The target is a PadR family transcriptional regulator from Bacillota.

Target sequence: MNAQFKKGALELCVLSQLALRDQYGYELTENISKEMKLAAGTLYLILKRLRDEEYVETYLVEAGEGPARKYYHLTVKGWAYQEQLKKEWFDFTAAVERLIVSKESK

Starting nanobody, numbered sequentially along its chain: EVQLVESGGGLVQPGGSLRLSCTASGMISNLDFVGWYRQAPGNQRELAATISSDGSTAYADSVKGRFTISRDKNTVYLQMNSLKPEDTAVYYCHLILKKSSGLFRSYWGQGTQVTVSS

The two are predicted to dock like this:
Amino acid sequence: MNAQFKKGALELCVLSQLALRDQYGYELTENISKEMKLAAGTLYLILKRLRDEEYVETYLVEAGEGPARKYYHLTVKGWAYQEQLKKEWFDFTAAVERLIVSKESK
Amino acid sequence: EVQLVESGGGLVQPGGSLRLSCTASGMISNLDFVGWYRQAPGNQRELAATISSDGSTAYADSVKGRFTISRDKNTVYLQMNSLKPEDTAVYYCHLILKKSSGLFRSYWGQGTQVTVSS
């Protein structure tokens, strides 16, 4: 996948994964990596920004054995942002497709 | 310790309605995260609806306009209208409570089966 395309979409992918359910960092990395290559450091920078903007909250959950896990939760503000970004992405990709598909036959 | 008791699942025809309820032991009025999840066979458990402590709601696209989450004290409801076969799943109430230690604890109900079939 082209790195510039990936960079523009990765925040939306993170928000969209959290819209499915709360996830911890490793789980998020695995789920996104099924579709595209992702450096874990890049994910955590995005998550920090999303938390600073209050689109995402974190909480530590007790484990029966082993260390507590940090989960990421999409806030109601984050849900609204995800919906807005998704609409903007579909509008953007539709516009790009119109421009890159030749209509000039005459 | 918080215990969750779910009820209201069952078999219903397409277009029908069900109302799920989830009652928590103890006081949960200051919880940040309360939601209903569902798990269809072969899929991961996914959020259907959530309600925040301020009463704000969010819904998965697949249920918007058909499902309504609400809360009254220690009970969370999911009103499910215009049910479709794809709504067939086990539905779980999910509660996240902050403990005095500053750590959170996740609580899940036992699950209640919803089957939509003609």
């Amino acid at each position: 996948m082209n790195a510039q395309f990936k960079k523009g979409a990765l925040e939306l992918c993170v928000l969209s994964q959290l819209a499915l359910r709360d996830q911890y960092g490793y789980e998020l990395t695995e789920n996104i990596s099924k579709e595209m290559k992702l450096a874990a450091g890049t994910l955590y920078l995005i998550l920090k920004r999303l938390r600073d903007e209050e689109y995402v909250e974190t909480y530590l959950v007790e484990a029966g054995e082993g260390p507590a896990r940090k989960y990421y939760h999409l806030t109601v503000k984050g849900w609204a942002y995800q919906e807005q970004l998704k609409k903007e992405w579909f509008d953007f990709t539709a516009a790009v497709e119109r421009l890159i598909v030749s209509k000039e036959s005459k | 310790e918080v215990q969750l008791v779910e009820s209201g699942g069952g078999l219903v025809q397409p277009g029908g309605s069900l109302r799920l309820s989830c009652t928590a032991s103890g006081m949960i009025s200051n919880l940040d995260f309360v939601g209903w999840y569902r798990q269809a066979p072969g899929n991961q458990r996914e959020l259907a609806a959530t309600i925040s402590s301020d009463g704000s709601t969010a819904y998965a696209d697949s249920v918007k306009g058909r499902f309504t989450i609400s809360r009254d004290k220690n009970t969370v409801y999911l009103q499910m209208n215009s049910l479709k076969p794809e709504d067939t799943a086990v539905y779980y109430c999910h509660l996240i409570l902050k403990k005095s230690s500053g750590l959170f604890r996740s609580y899940w109900g036992q699950g209640t089966q919803v089957t939509v079939s003609s």

Every structure and binding effect here is computed rather than measured.

## Step 1: Ser52

What does Ser52 to Phe do in the binder's CDR2 loop, where serine only grazes target Val76?

Predicted affinity is much higher, and this variant becomes the parent, the design on which further substitutions are made. Phe52 lies against target Thr75, Val76 and Trp79. Its ring probably buries a nonpolar patch that serine leaves exposed.

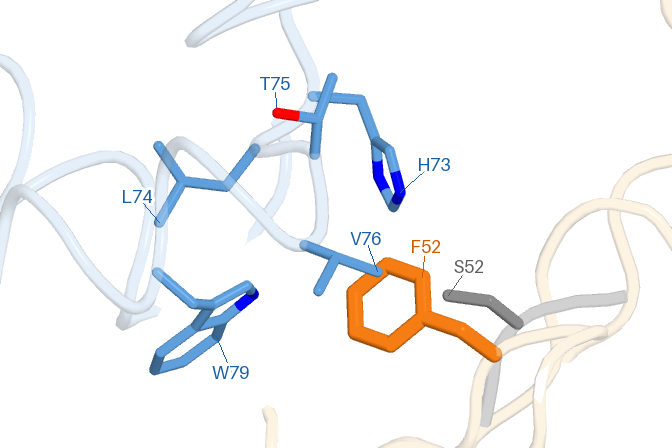
Ser52 to Phe, with the old side chain gray, the new one orange, and target residues including Thr75, Val76 and Trp79 blue. Only one of the repeated predictions is pictured each time, with dashes for its possible hydrogen bonds; some don't hold up in repeat predictions, and the text doesn't count them.

## Step 2: Ser56

Binder Ser56, also in CDR2, brushes target Val76. How does Ser56 to Glu fare?

It is inferior by the score, so the parent stays. Glu56 makes fuller contact with Val76, but placing a charge against a nonpolar side chain may cost more than the contact returns.

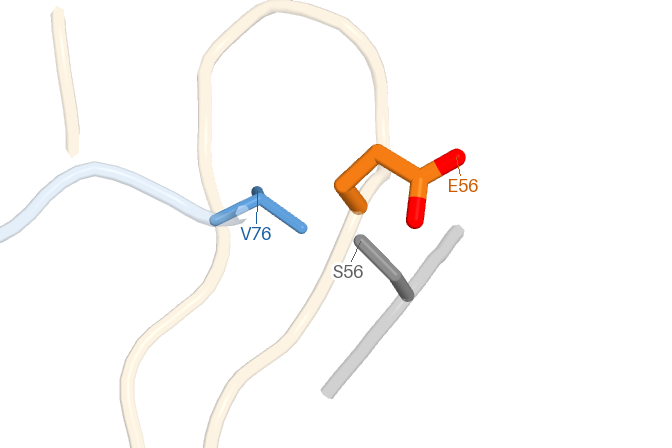
Ser56 to Glu beside target Val76.

## Step 3: Phe104

In CDR3, binder Phe104 rests on target Tyr59 and forms a backbone hydrogen bond with target Leu60. What follows from Phe104 to Ile?

Predicted affinity is far lower, and the substitution is dropped. Ile104 still meets Tyr59, but the backbone bond disappears. Binder Phe33, Leu103 and Arg105 lose contacts with target Glu57, Leu60 and Glu62, respectively, although binder Tyr37 gains a hydrogen bond to target Asp22. Isoleucine, which branches close to the backbone, may shift the loop off the target strand.

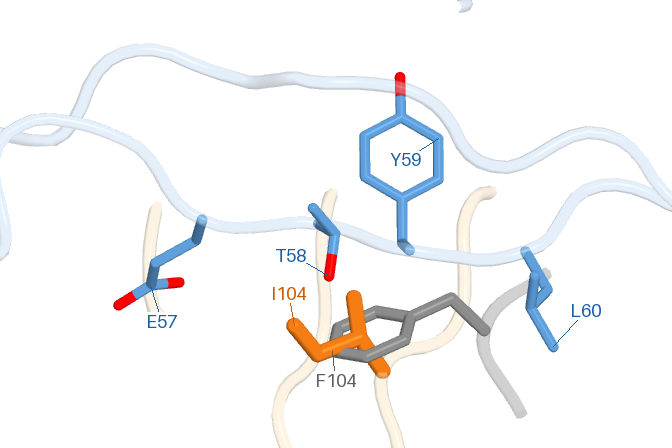
Phe104 to Ile beside target Glu57, Thr58, Tyr59 and Leu60.

## Step 4: Ile96 and Ser106

Binder Ile96 contacts target Tyr59, while binder Ser106 just reaches target Val61. What happens with Ile96 to Val and Ser106 to Gln, both in CDR3?

The pair is superior by the score and becomes the parent. Val96 keeps the Tyr59 contact, and Gln106 settles against Val61. Glutamine's longer reach may help, but neither substitution is tested alone.

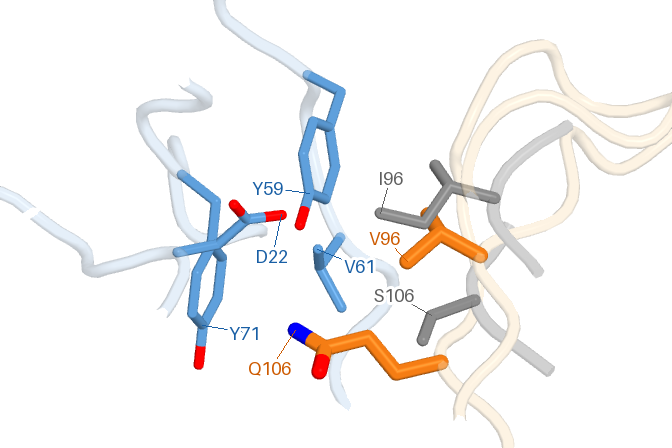
Ile96 to Val and Ser106 to Gln near target Tyr59 and Val61.

## Step 5: Ser56 and Phe104

Binder Ser56 now sits against target Val76. Binder Phe104 touches target Tyr59 and Leu60 and pairs its backbone with Leu60 and Glu62. What if Ser56 to Glu accompanies Phe104 to Asp?

Predicted affinity is much lower, and the parent is kept. No reliable binding arrangement emerges. Two added negative charges may be poorly tolerated by a surface bearing Glu57 and Glu62.

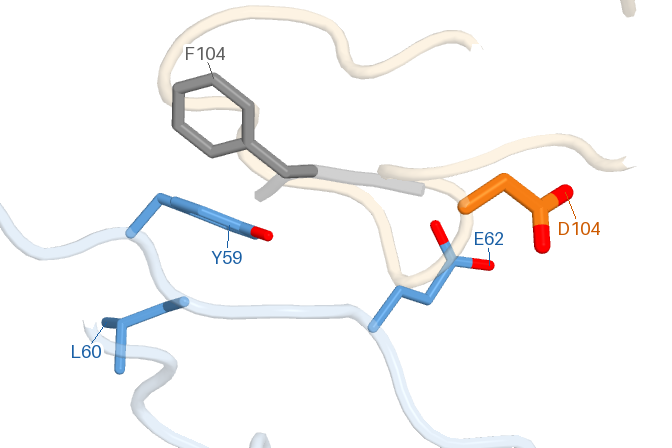
Phe104 to Asp, overlaid on the parent's pose, with target Tyr59, Leu60 and Glu62.

## Step 6: Phe104

How does Phe104 to Asp fare alone, removing the binder ring that lies on target Tyr59 and Leu60?

It is far inferior by the score and is set aside. The complex again cannot be modelled with confidence, so this substitution suffices to do harm in this parent. Lost ring contact and extra charge near an acidic surface are both plausible causes.

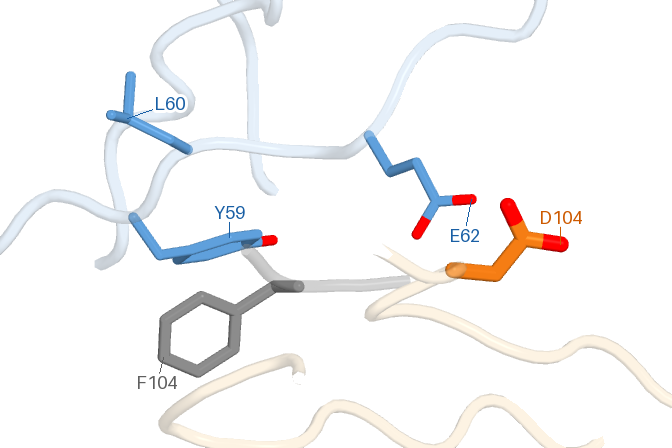
Phe104 to Asp, placed on the parent's pose, beside target Tyr59, Leu60 and Glu62.

## Step 7: Phe52 and Gln106

Binder Phe52 covers target Thr75, Val76 and Trp79, and binder Gln106 meets target Val61. What comes of Phe52 to Lys with Gln106 to Phe?

Predicted affinity is far lower, leaving the parent in place. The binder's placement is uncertain. A charged lysine would seem ill suited to the nonpolar patch, though the bulk of Phe106 could also be responsible.

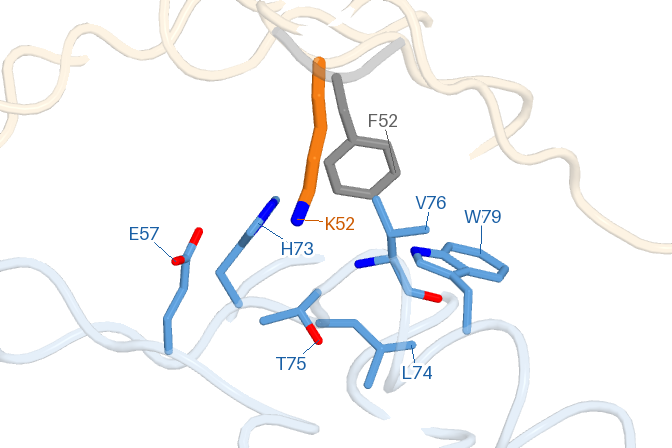
Phe52 to Lys, overlaid on the parent's pose, near target Thr75, Val76 and Trp79.

## Step 8: Phe33

In CDR1, binder Phe33 nestles against target Glu57, Tyr59 and His73. What is the effect of Phe33 to Gln?

The variant is far inferior by the score and is discarded. Its contacts cannot be assigned reliably. A flexible, polar amide is probably a poor replacement for a flat ring against the target's tyrosine and histidine.

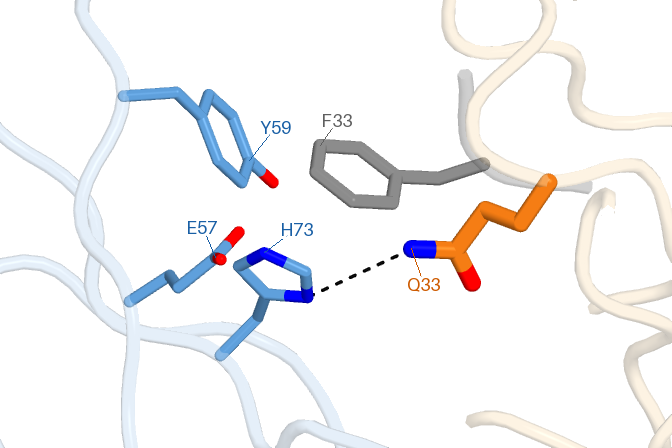
Phe33 to Gln with target Glu57, Tyr59 and His73.

## Step 9: Phe52 and Asp54

In the binder's CDR2, Phe52 spans target Thr75, Val76 and Trp79, while Asp54 skims Val76. How do Phe52 to Ile and Asp54 to Ile perform together?

Predicted affinity is lower, and neither is kept. Ile52 retains Val76 and Trp79 but loses Thr75, Ile54 makes no lasting contact, and binder Phe33 parts from target Glu57. Isoleucine may cover the patch less fully than a ring, but the two effects cannot be separated.

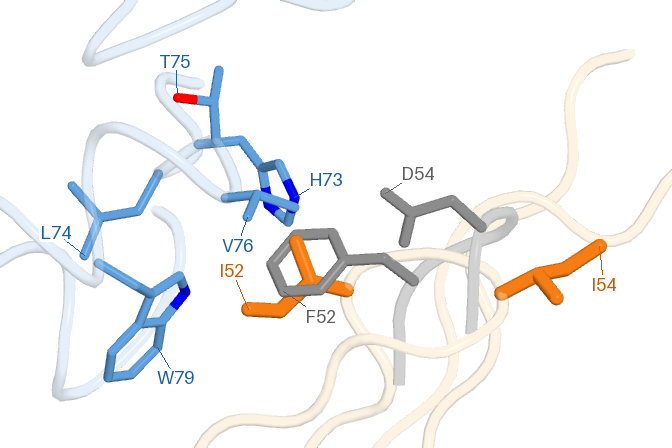
Phe52 to Ile and Asp54 to Ile near target Thr75, Val76 and Trp79.

## Step 10: Phe33 and Val96

Binder Phe33 and Val96 both touch target Tyr59, and Phe33 also reaches target Glu57 and His73. What about Phe33 to Leu with Val96 to Asp?

By the score, the pair is far inferior, so the parent stands. No trustworthy model of the complex results. Removing a ring and adding a charge may both spoil the packing around Tyr59.

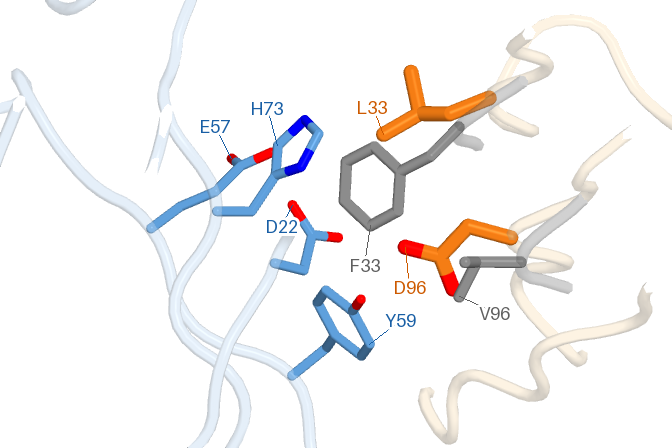
Phe33 to Leu and Val96 to Asp, laid on the parent's pose, with target Asp22, Glu57, Tyr59 and His73.

## Step 11: Asp32 and Phe104

Binder Asp32, in CDR1, has no stable contact with the target, whereas binder Phe104 engages target Tyr59, Leu60 and Glu62. What results from Asp32 to Ser with Phe104 to Asp?

Predicted affinity is higher, and both pass into the new parent. Ser32 lightly touches target Glu57. Asp104 lies on Tyr59, keeps the backbone pairing with Leu60 though not Glu62, and adds a hydrogen bond to Leu60's backbone. Binder Tyr37 and Lys98 gain hydrogen bonds to the backbones of target Asp22 and Thr58, respectively. Binder Phe33 leaves Glu57, and binder Arg105 loses its salt bridge to Glu62.

Asp104 alone fares badly on the same parent in step 6, so Ser32 makes the difference. Removing one negative charge near Glu57 may make another affordable. Ser32 alone is untested.

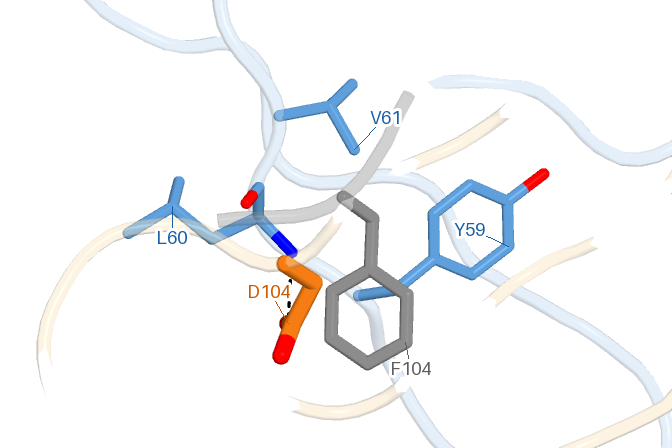
Phe104 to Asp beside target Tyr59, Leu60 and Val61.

## Step 12: Phe33

Binder Phe33 now leans on target Tyr59 and His73. What does Phe33 to Leu do by itself?

It gives much lower predicted affinity and is not retained. Leu33 reaches His73 but not Tyr59, suggesting that nonpolar character is insufficient without the ring's breadth.

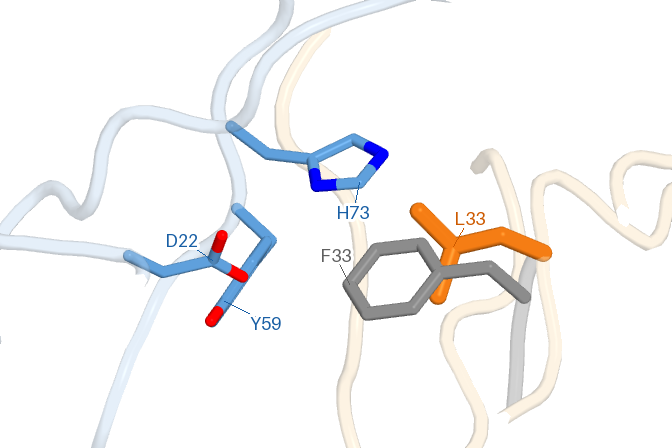
Phe33 to Leu with target Asp22, Tyr59 and His73.

## Step 13: Phe33

How does Phe33 to Trp compare, enlarging the binder ring that meets target Tyr59 and His73?

It is inferior by the score, and phenylalanine stays. Trp33 keeps both contacts and adds target Glu57, so contacts alone do not explain the decline. The penalty is milder than with leucine, consistent with a preference for an aromatic ring.

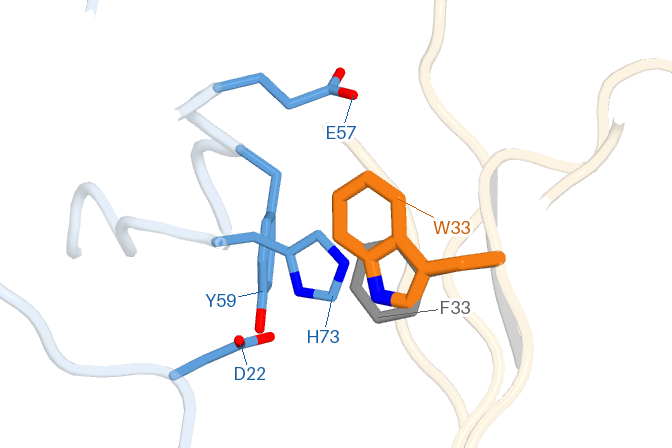
Phe33 to Trp with target Asp22, Glu57, Tyr59 and His73.

## Step 14: Leu103

In CDR3, binder Leu103 lies along target Leu60 and Glu62. What does Leu103 to Met bring?

Predicted affinity is about the same, and the parent keeps leucine. Met103 additionally reaches target Val61 and Ala68. The cost of ordering a more flexible side chain may offset the wider contact.

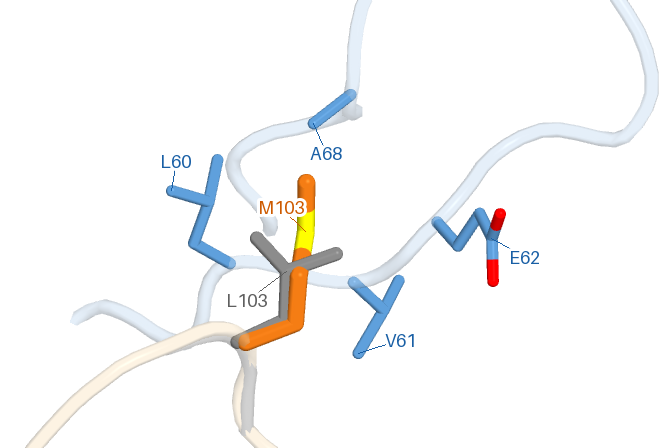
Leu103 to Met near target Leu60, Val61, Glu62 and Ala68.

## Step 15: Phe33 and Phe52

Binder Phe33 contacts target Tyr59 and His73, and binder Phe52 contacts target Thr75 and Val76. Where do Phe33 to Ile and Phe52 to Lys lead?

The result is far inferior by the score, and the parent is unchanged. No dependable complex is predicted. Losing both rings probably disrupts two separate patches, though each substitution's share is unknown.

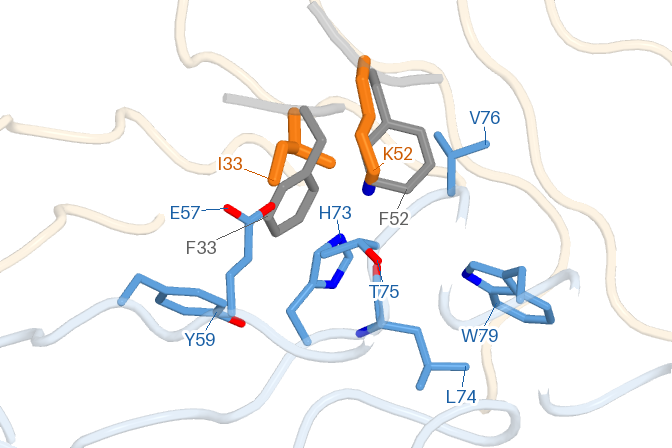
Phe52 to Lys and Phe33 to Ile, overlaid on the parent's pose, near target Tyr59, His73, Thr75 and Val76.

## Step 16: Ser32 and Tyr59

Binder Ser32 grazes target Glu57, and the binder's own Tyr59, in CDR2, brushes target Trp79. What happens with Ser32 to Asn and Tyr59 to Ala?

Predicted affinity is far lower, and both are dropped. Asn32 hydrogen bonds to Glu57 and Ala59 still brushes Trp79, but binder Lys98 loses its bond to target Thr58. That loss may matter, or the tyrosine may support the nanobody's own structure; the contacts leave the cause open.

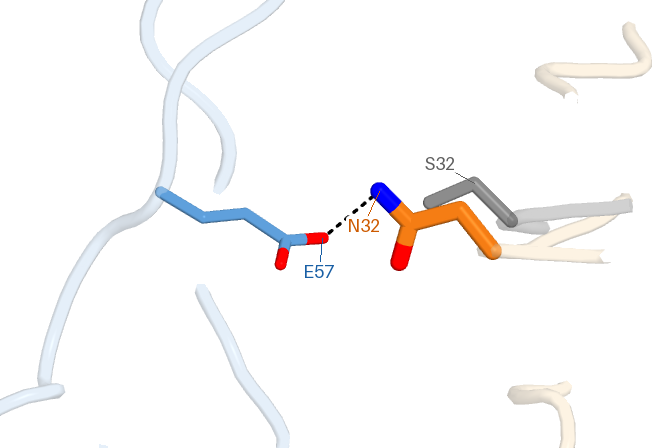
Ser32 to Asn beside target Glu57.

## What the predictions favor

The best design comes from step 11 and has far higher predicted affinity than the start. It carries Asp32 to Ser, Ser52 to Phe, Ile96 to Val, Phe104 to Asp and Ser106 to Gln.

Final sequence: EVQLVESGGGLVQPGGSLRLSCTASGMISNLSFVGWYRQAPGNQRELAATIFSDGSTAYADSVKGRFTISRDKNTVYLQMNSLKPEDTAVYYCHLVLKKSSGLDRQYWGQGTQVTVSS

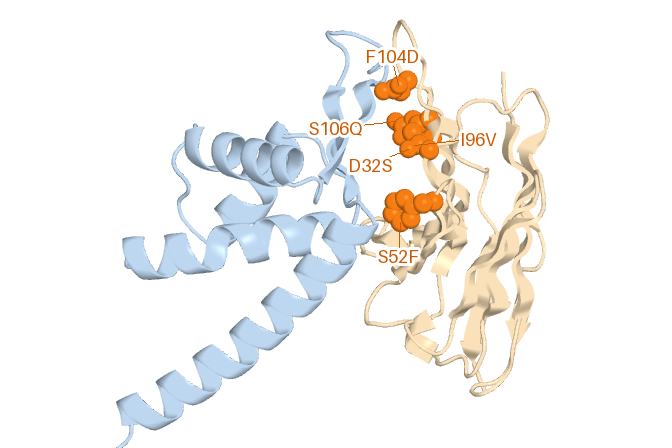
The final complex, with the target pale blue, the binder pale orange, and side chains that differ from the start as orange spheres.

The predictions favor two phenylalanines on the binder: Phe33 against target Tyr59 and His73, and Phe52 over target Thr75 and Val76. They also favor a CDR3 that follows the target strand from Thr58 to Val61, with nonpolar Val96 on Tyr59, Gln106 reaching Val61, and Lys98 and Asp104 hydrogen bonding to the strand's backbone.

The binder's framework supplies further contacts, though no step varies it. Tyr37 and Gln44 meet target Arg21, Leu47 pairs with the backbone of target Leu20 and rests on target Trp79, and Asp61 and Lys64 form salt bridges with target Lys86 and Glu83, respectively.

On the binder, the predictions disfavor replacing Phe33, placing glutamate at 56 or isoleucine at 104, and introducing Asp104 while Asp32 remains. Charged side chains at 52 and 96 also look best avoided, although that evidence comes only from paired substitutions.